A phenylalanine, set in a short helix near the start of the chain, marks the binding site on this AlpA family transcriptional regulator from an unclassified Caudoviricetes virus. The binder is a nanobody of 119 residues, numbered sequentially along the chain. All structures and effects on binding here come from a prediction model, and none from a laboratory.

Target sequence: MNPAVQFREQYVTSGEIQRRVGISRSALTQAVQAGKFPAPMDLEERLHIWSRAEVEGNIAAWAKARNQNK

Starting nanobody: EVQLVESGGGLVQPGGSLRLSCAASGRTSDIFLMGWFRQAPGQEREFVALIILFGDRTDYSDSAKGRFTISRDNAKNTVYLQMNSLKPEDTGVYFCAAGDFDDDDKTYWGQGTQVTVSS

This is the structural model for those sequences.
């Protein structure tokens, strides 16, 4: 057990979303601004994180849609 | 490379309090998370408390909630664990840990500090 494992049990970073969905940082930012993906918590204007419980479904659905269009 | 040094452990009676400190030094710009883990003899190491070093987000194990508080020094890479209402089952070696969100291989551990809660 380590700090990163404990963090990831409750939160998701922008990096994880980008990797799991296969998108760029700008694509994620645009989706948030357009209301197509939930807004992050902005920690000290340096770090964007999301509640895992709140976005896990959105990530899975987006990743599935992208794989169907490949 | 990051070094972590714990202090503040000791012997205390049930119902007492202790404050643990963990000072981080070295390449601390690589650290985004710090936390406390504990291990009793013959048991697995278990999570106690976590703090995200940017912002005020904290998390606690069920056994720590309401009794323990993790905090940090704003200007420094030092975290504290205030432990109140201590019980004999809190006895163990308390380890400070630090790391990154995504790189489990960049996990740093202190040497541990002994906490003993006994009559």
């Amino acid at each position: 057990m380590n700090p990163a494992v404990q963090f990831r049990e409750q939160y998701v970073t922008s990096g994880e979303i980008q990797r799991r969905v296969g998108i760029s940082r700008s694509a994620l930012t645009q989706a948030v601004q357009a209301g197509k993906f939930p807004a992050p918590m902005d920690l000290e204007e340096r770090l964007h994180i999301w509640s895992r419980a709140e976005v896990e479904g959105n990530i899975a659905a987006w990743a599935k849609a992208r794989n169907q269009n490949k | 490379e990051v070094q972590l040094v714990e202090s503040g452990g000791g012997l205390v009676q049930p119902g007492g309090s202790l404050r643990l400190s963990c000072a981080a030094s070295g390449r601390t710009s690589d650290i985004f998370l710090m936390g406390w883990f504990r291990q009793a003899p013959g048991q697995e190491r278990e999570f106690v408390a976590l703090i995200i070093l940017f912002g005020d987000r904290t998390d606690y194990s069920d056994s720590a909630k309401g009794r323990f508080t993790i905090s940090r020094d704003n200007a420094k890479n030092t975290v504290y664990l205030q432990m109140n209402s201590l019980k004999p089952e809190d006895t163990g070696v308390y380890f400070c840990a630090a790391g990154d969100f995504d790189d489990d291989d960049k996990t740093y551990w202190g040497q541990g500090t002994q906490v003993t809660v006994s009559s």

That phenylalanine is the target's F7. Its helix also carries P3, Q6 and R8, and nearby strands contribute Y11, M41, L43, R46 and L47. Every mutation is made in the binder.

## Round 1: positions 32, 54 and 101

Do F to L at position 32, F to Q at 54 and F to I at 101 make the binder less effective? Binder F32 has no steady contact, F54 lies against target E44 and R46, and F101 against target F7, T13 and L47.

No, it is predicted to be more effective, and all three are kept. Binder L32 grazes target L47, I101 stays on F7 and L47, and Q54 hydrogen-bonds to the L47 backbone. That bond, which phenylalanine's ring cannot make, may help, but no mutation can be credited separately.

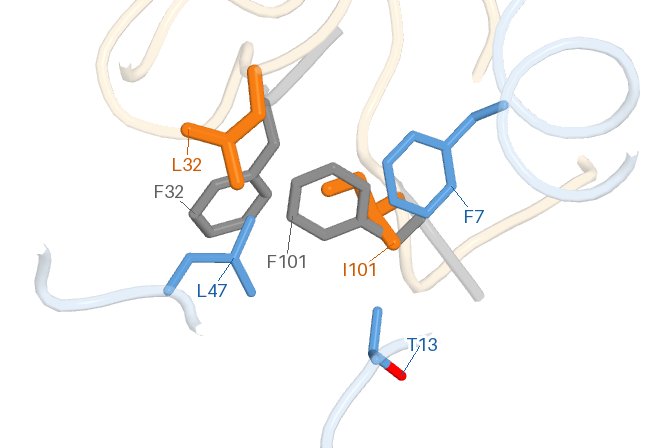
F to I at 101 and F to L at 32 near target F7, T13 and L47, with old side chains gray, new ones orange and the target's blue. These views use one predicted model apiece and draw its polar contacts as dashes; the text counts only contacts that most of the models share.

## Round 2: positions 50, 101 and 104

Does binding tighten or loosen with L to F at position 50, I to L at 101 and D to V at 104? Binder L50 touches target P3, Q6 and F7. I101 touches target F7 and L47 and bonds through its backbone to R8, with which binder D104 forms a salt bridge.

It is predicted to loosen. Binder F50 trades target P3 for Y11, L101 loses the R8 bond, and V104 turns to target N2. The lost salt bridge may be part of the cost.

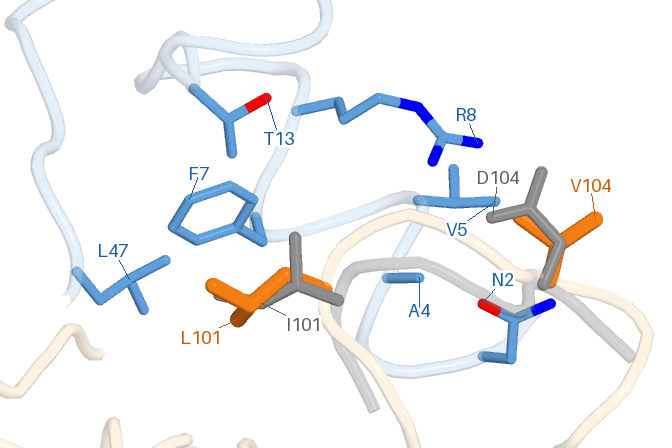
I to L at 101 and D to V at 104 near target N2, F7, R8 and L47.

## Round 3: positions 33, 52 and 57

Is the complex more or less stable with L to N at position 33, I to Y at 52 and R to I at 57? Binder L33 and I52 flank target F7, while R57 bonds to the target's M41 backbone and pairs with D42.

Far less stable, by prediction, and the model cannot place the binder reliably. Polar asparagine and bulky tyrosine may suit the F7 surface poorly, and isoleucine cannot make arginine's bonds.

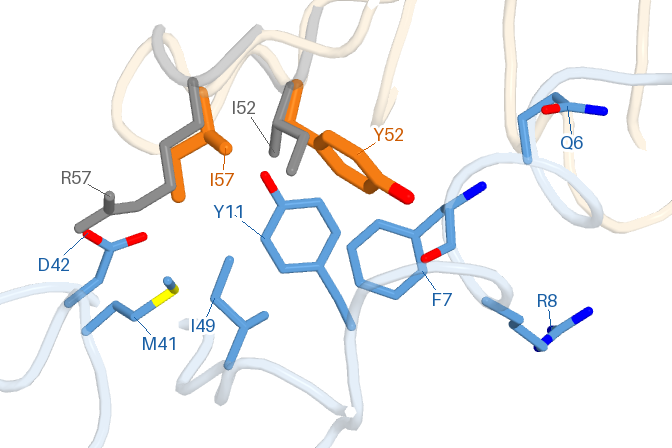
I to Y at 52 and R to I at 57, laid onto the earlier pose near target F7, Y11, M41 and D42.

## Round 4: position 99

Is G to L at position 99 favourable? The glycine, in CDR3, makes no steady contact with the target.

It is predicted to be strongly unfavourable, leaving no dependable pose. With the rest of the loop unchanged, a leucine may lack room.

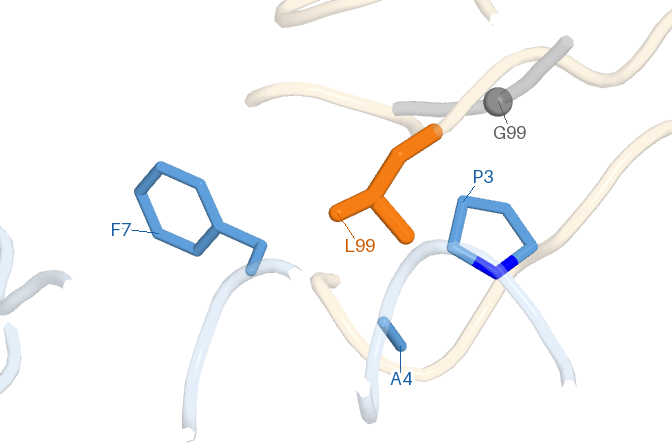
G to L at 99 near target P3, A4 and F7.

## Round 5: positions 50, 101 and 104

Which way does binding move with L to M at position 50, I to Y at 101 and D to H at 104? Binder L50 and I101 both rest on target F7, and D104 pairs with target R8.

Predicted binding falls steeply, and the placement becomes uncertain. A larger side chain at 101 or the missing charge at 104 could contribute, but there are no contacts to decide by.

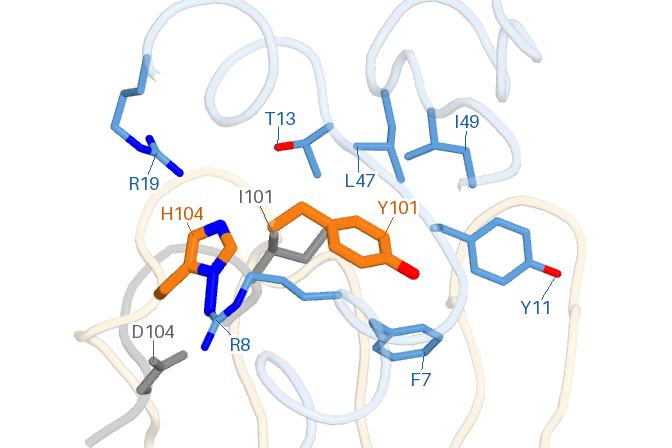
I to Y at 101 and D to H at 104 near target F7, R8 and L47.

## Round 6: positions 33, 57 and 59

How is binding affected by L to F at position 33, R to K at 57 and D to F at 59? Binder L33 covers target P3, A4 and F7, R57 engages target M41 and D42, and D59 hydrogen-bonds to target Y11.

Very negatively, in the model, which settles on no pose. Phenylalanine cannot replace aspartate's hydrogen bond, and lysine keeps arginine's charge without its geometry. Either might matter, as might the ring at 33.

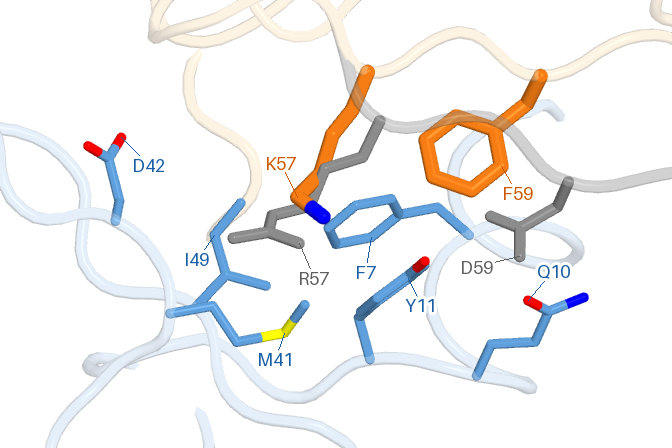
R to K at 57 and D to F at 59 near target Q10, Y11, M41 and D42.

## Round 7: positions 57, 59 and 104

Do R to N at position 57, D to Y at 59 and D to T at 104 weaken the binder? The old residues bond to target M41 and D42, to Y11, and to R8, respectively.

Yes, it is predicted to be weaker. Binder N57 only brushes target Y11 and M41, Y59 leans on Q10, and T104 scarcely reaches N2. Exchanging salt bridges and hydrogen bonds for light contact probably explains it.

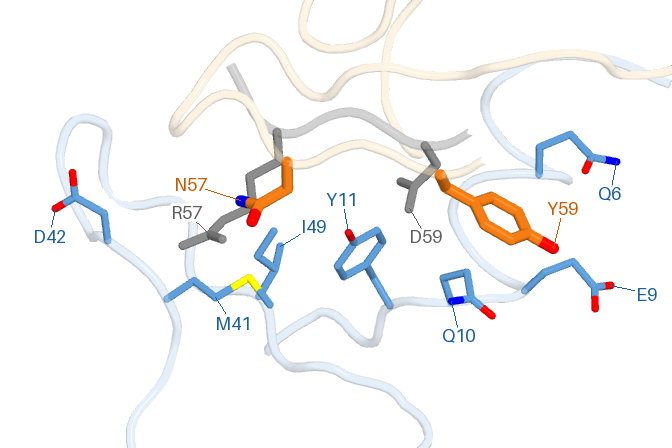
R to N at 57 and D to Y at 59 near target Q10, Y11, M41 and D42.

## Round 8: position 107

Does T to S at position 107 bind more tightly or more loosely than the best design so far? The threonine sits against target N2.

Much more loosely, the model predicts, with no trustworthy pose. Only a methyl group is removed, and the one known contact does not explain so large an effect.

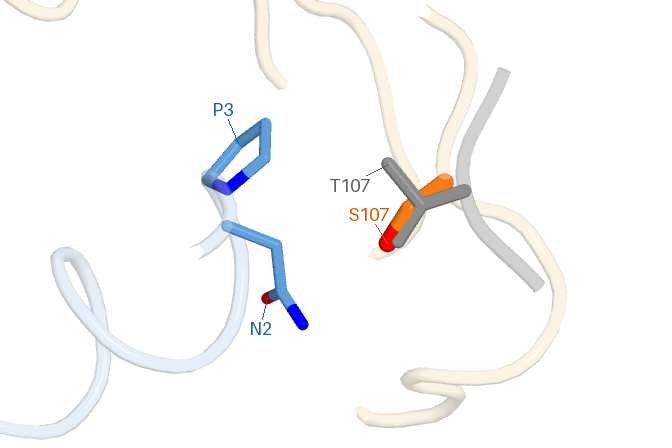
T to S at 107 near target N2 and P3.

## Round 9: position 54

Would Q to W at position 54 make the complex more or less stable? The glutamine touches target E45 and L47 and bonds to the L47 backbone.

Less stable, as modelled. Binder W54 spreads over target E44, R46 and L47 without that bond, and binder R57 loses its salt bridge to target D42. In this pose, the ring's bulk apparently fails to repay the polar contacts.

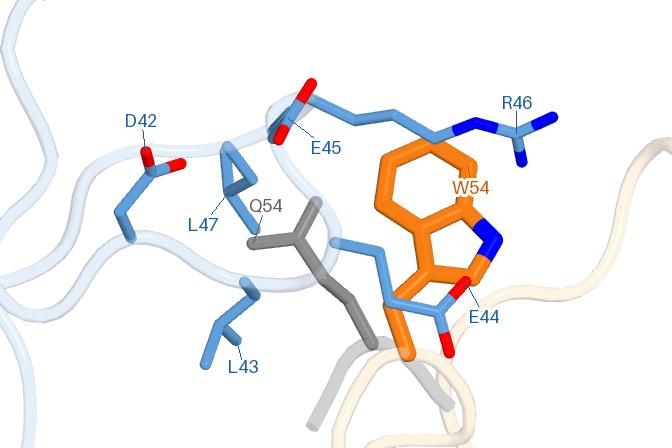
Q to W at 54 near target E44, E45, R46 and L47.

## Round 10: positions 54, 57 and 103

Are Q to W at position 54, R to V at 57 and D to Y at 103 favourable together? Binder Q54 and R57 bond to the backbone of target L47 and M41, respectively, and D103 has no steady partner.

They are predicted to be unfavourable. Binder V57 reaches target Y11 and L43, W54 lies on E44 and R46, and Y103 skims R8. Both backbone bonds go, as does binder D59's hold on target Y11, and the new packing seems a poor substitute.

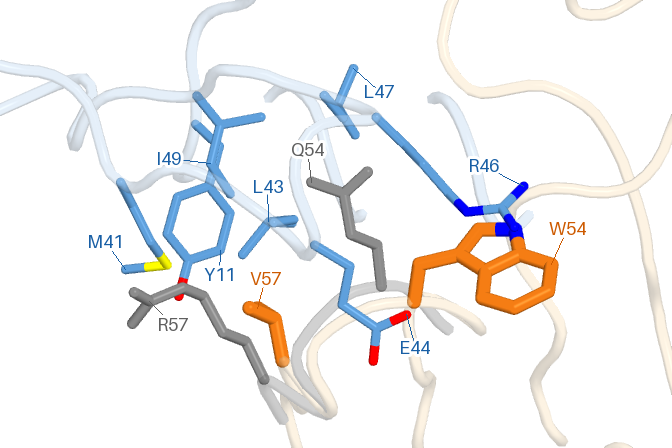
R to V at 57 and Q to W at 54 near target Y11, L43, E44 and R46.

## Round 11: positions 99, 104 and 107

In which direction does binding go with G to L at position 99, D to L at 104 and T to S at 107? Binder G99 has no steady contact, D104 pairs with target R8, and T107 touches target N2.

Upward, by prediction, and all three are carried forward. The binder shifts: L99 covers target P3, A4 and F7, S107 meets P3, and L104 rests on L47 while its backbone bonds to R8. Binder S29 and D30 now engage target R46. The mutations at 99 and 107 each fare badly alone, so they probably depend on this new pose, which L104 may support.

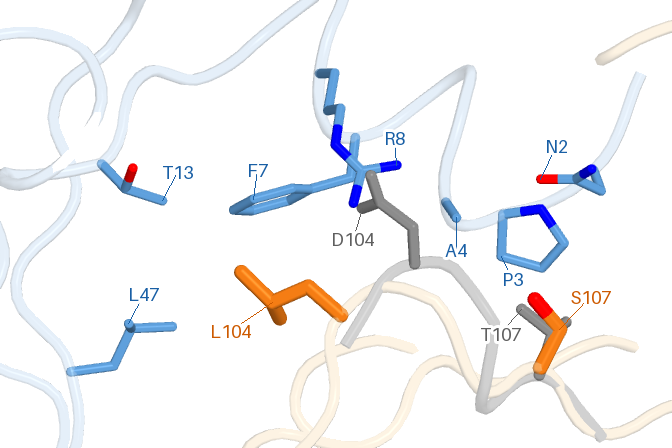
D to L at 104 and T to S at 107, with the old binder laid onto the new pose near target P3, R8 and L47.

## Round 12: position 58

What does T to A at position 58 do to binding? This CDR2 threonine has no steady target contact.

Little, according to the prediction, so the threonine stays. Alanine makes no contact either, suggesting that this side chain lies outside the interface.

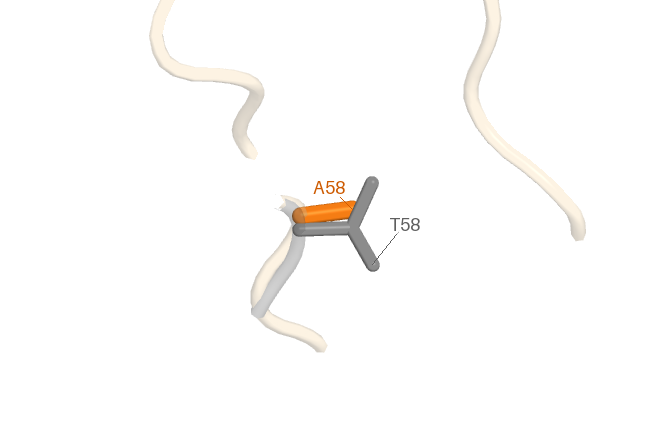
T to A at 58, with no target residue close enough to draw.

## Round 13: position 55

Does G to L at position 55 make the binder less effective? This CDR2 glycine currently has no lasting contact with the target.

No, it is predicted to be more effective, and the leucine is kept. It settles on target M41 and L43, probably burying hydrophobic surface that glycine leaves uncovered.

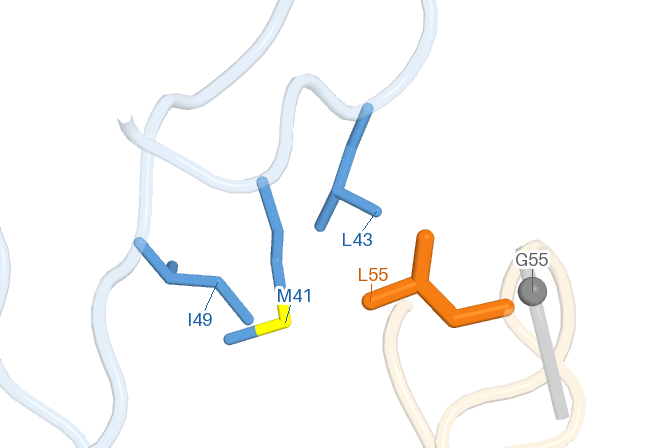
G to L at 55 near target M41, L43 and I49.

## Round 14: positions 57, 59 and 105

Is binding tighter or looser with R to F at position 57, D to Y at 59 and D to Q at 105? Binder R57 and D59 now both hydrogen-bond to target Y11. R57 also pairs with target E54, and D105 with target R8.

Far looser, in the prediction, and no pose is convincing. Removing these charges at once probably dismantles the polar network beside the hydrophobic contacts.

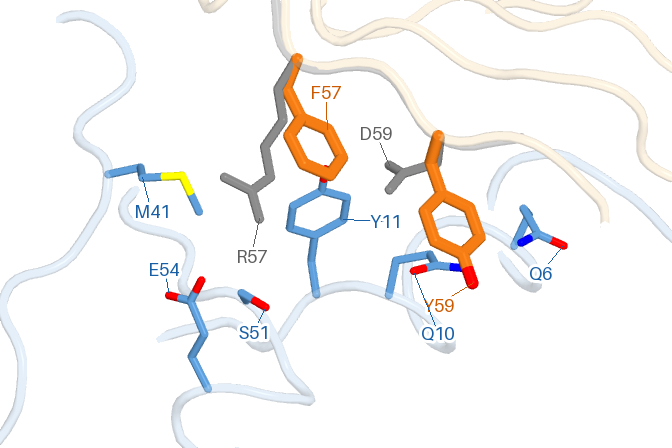
R to F at 57 and D to Y at 59, laid onto the earlier pose near target Q10, Y11 and E54.

## Round 15: position 55

Would L to I at position 55 raise or lower the stability of the complex? The leucine lies on target M41 and L43.

It raises the predicted stability, and is kept. Isoleucine touches the same residues, so the contacts do not explain the gain, though its branching nearer the backbone may fit better.

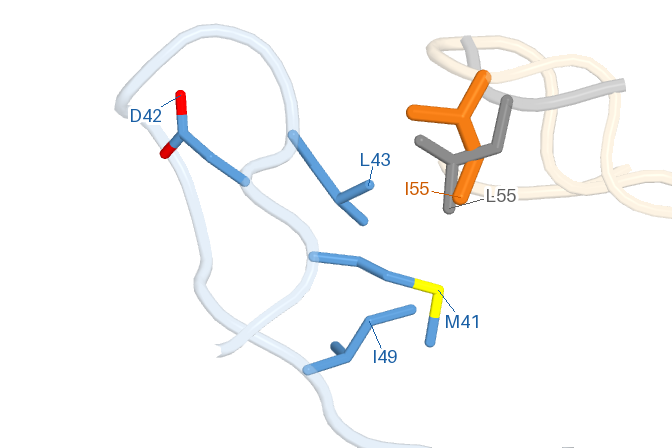
L to I at 55 near target M41, L43 and I49.

## Round 16: positions 54, 97 and 101

Do Q to K at position 54, A to L at 97 and I to W at 101 favour binding? Binder Q54 touches target L43 and E44, A97 touches P3, and I101 touches R46 and L47.

They are computed to be strongly unfavourable. Binder L97 stays on target P3, but K54 leaves L43, W101 trades R46 for T13, and binder S29 loses its bond to target R46. The larger side chains may pry the interface out of register.

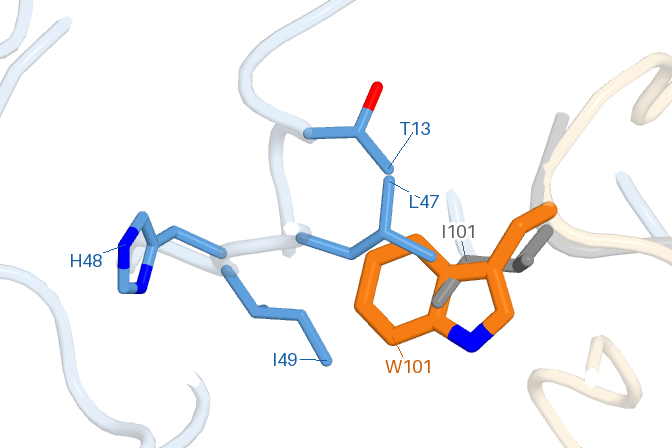
I to W at 101, with the old binder laid onto the new pose near target T13, L47 and I49.

## Round 17: position 104

Which way does L to G at position 104 move binding? The leucine rests on target L47, and its backbone bonds to target R8.

Sharply downward, the model predicts. Glycine keeps neither contact, and binder I52 and Q54 come away from target L43. Since this mutation stands alone, it suggests that the leucine both packs and steadies the loop.

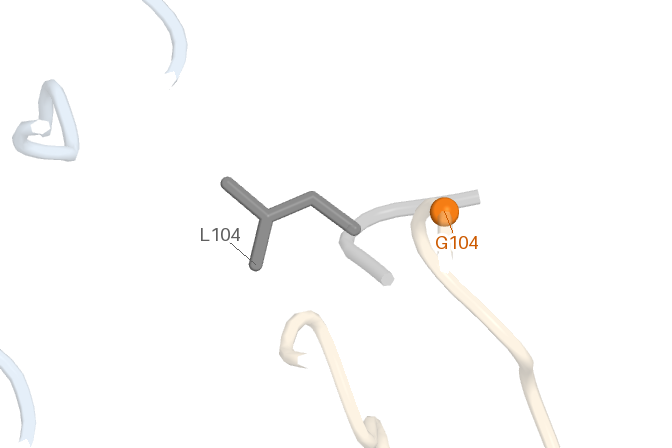
L to G at 104, with the old binder laid onto the new pose and no target residue close enough to draw.

## What does this target want from a binder?

The best design overall comes from round 15. It has a confidently modelled interface and is predicted to bind far better than the starting nanobody.

Final nanobody: EVQLVESGGGLVQPGGSLRLSCAASGRTSDILLMGWFRQAPGQEREFVALIILQIDRTDYSDSAKGRFTISRDNAKNTVYLQMNSLKPEDTGVYFCAALDIDDLDKSYWGQGTQVTVSS

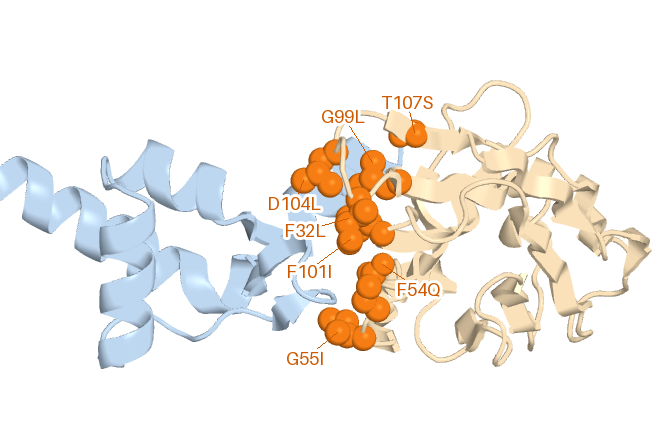
The whole final complex, with the target pale blue, the binder pale orange and side chains that differ from the start as orange spheres.

The predictions favor medium-sized aliphatic side chains over the target's hydrophobic surface. Binder L32, L33, I52 and L99 surround target F7, I101 and L104 rest on target L47, and I55 covers target M41 and L43. Single mutations give the clearest support to I55 and L104, while L99 and S107 are favored only as a set with L104. Binder framework residues F37 and W109 enclose target N2 and P3.

Around these contacts, the predictions favor polar partners: binder R57 and D59 for target Y11, D30 and D102 for target R46, and D105 for target R8, with glutamine preferred to tryptophan at binder position 54.

They weigh against glycine at 104 and, less certainly because those mutations come in groups, against replacing binder R57 or D59 or putting large rings at 33, 50, 52 or 101.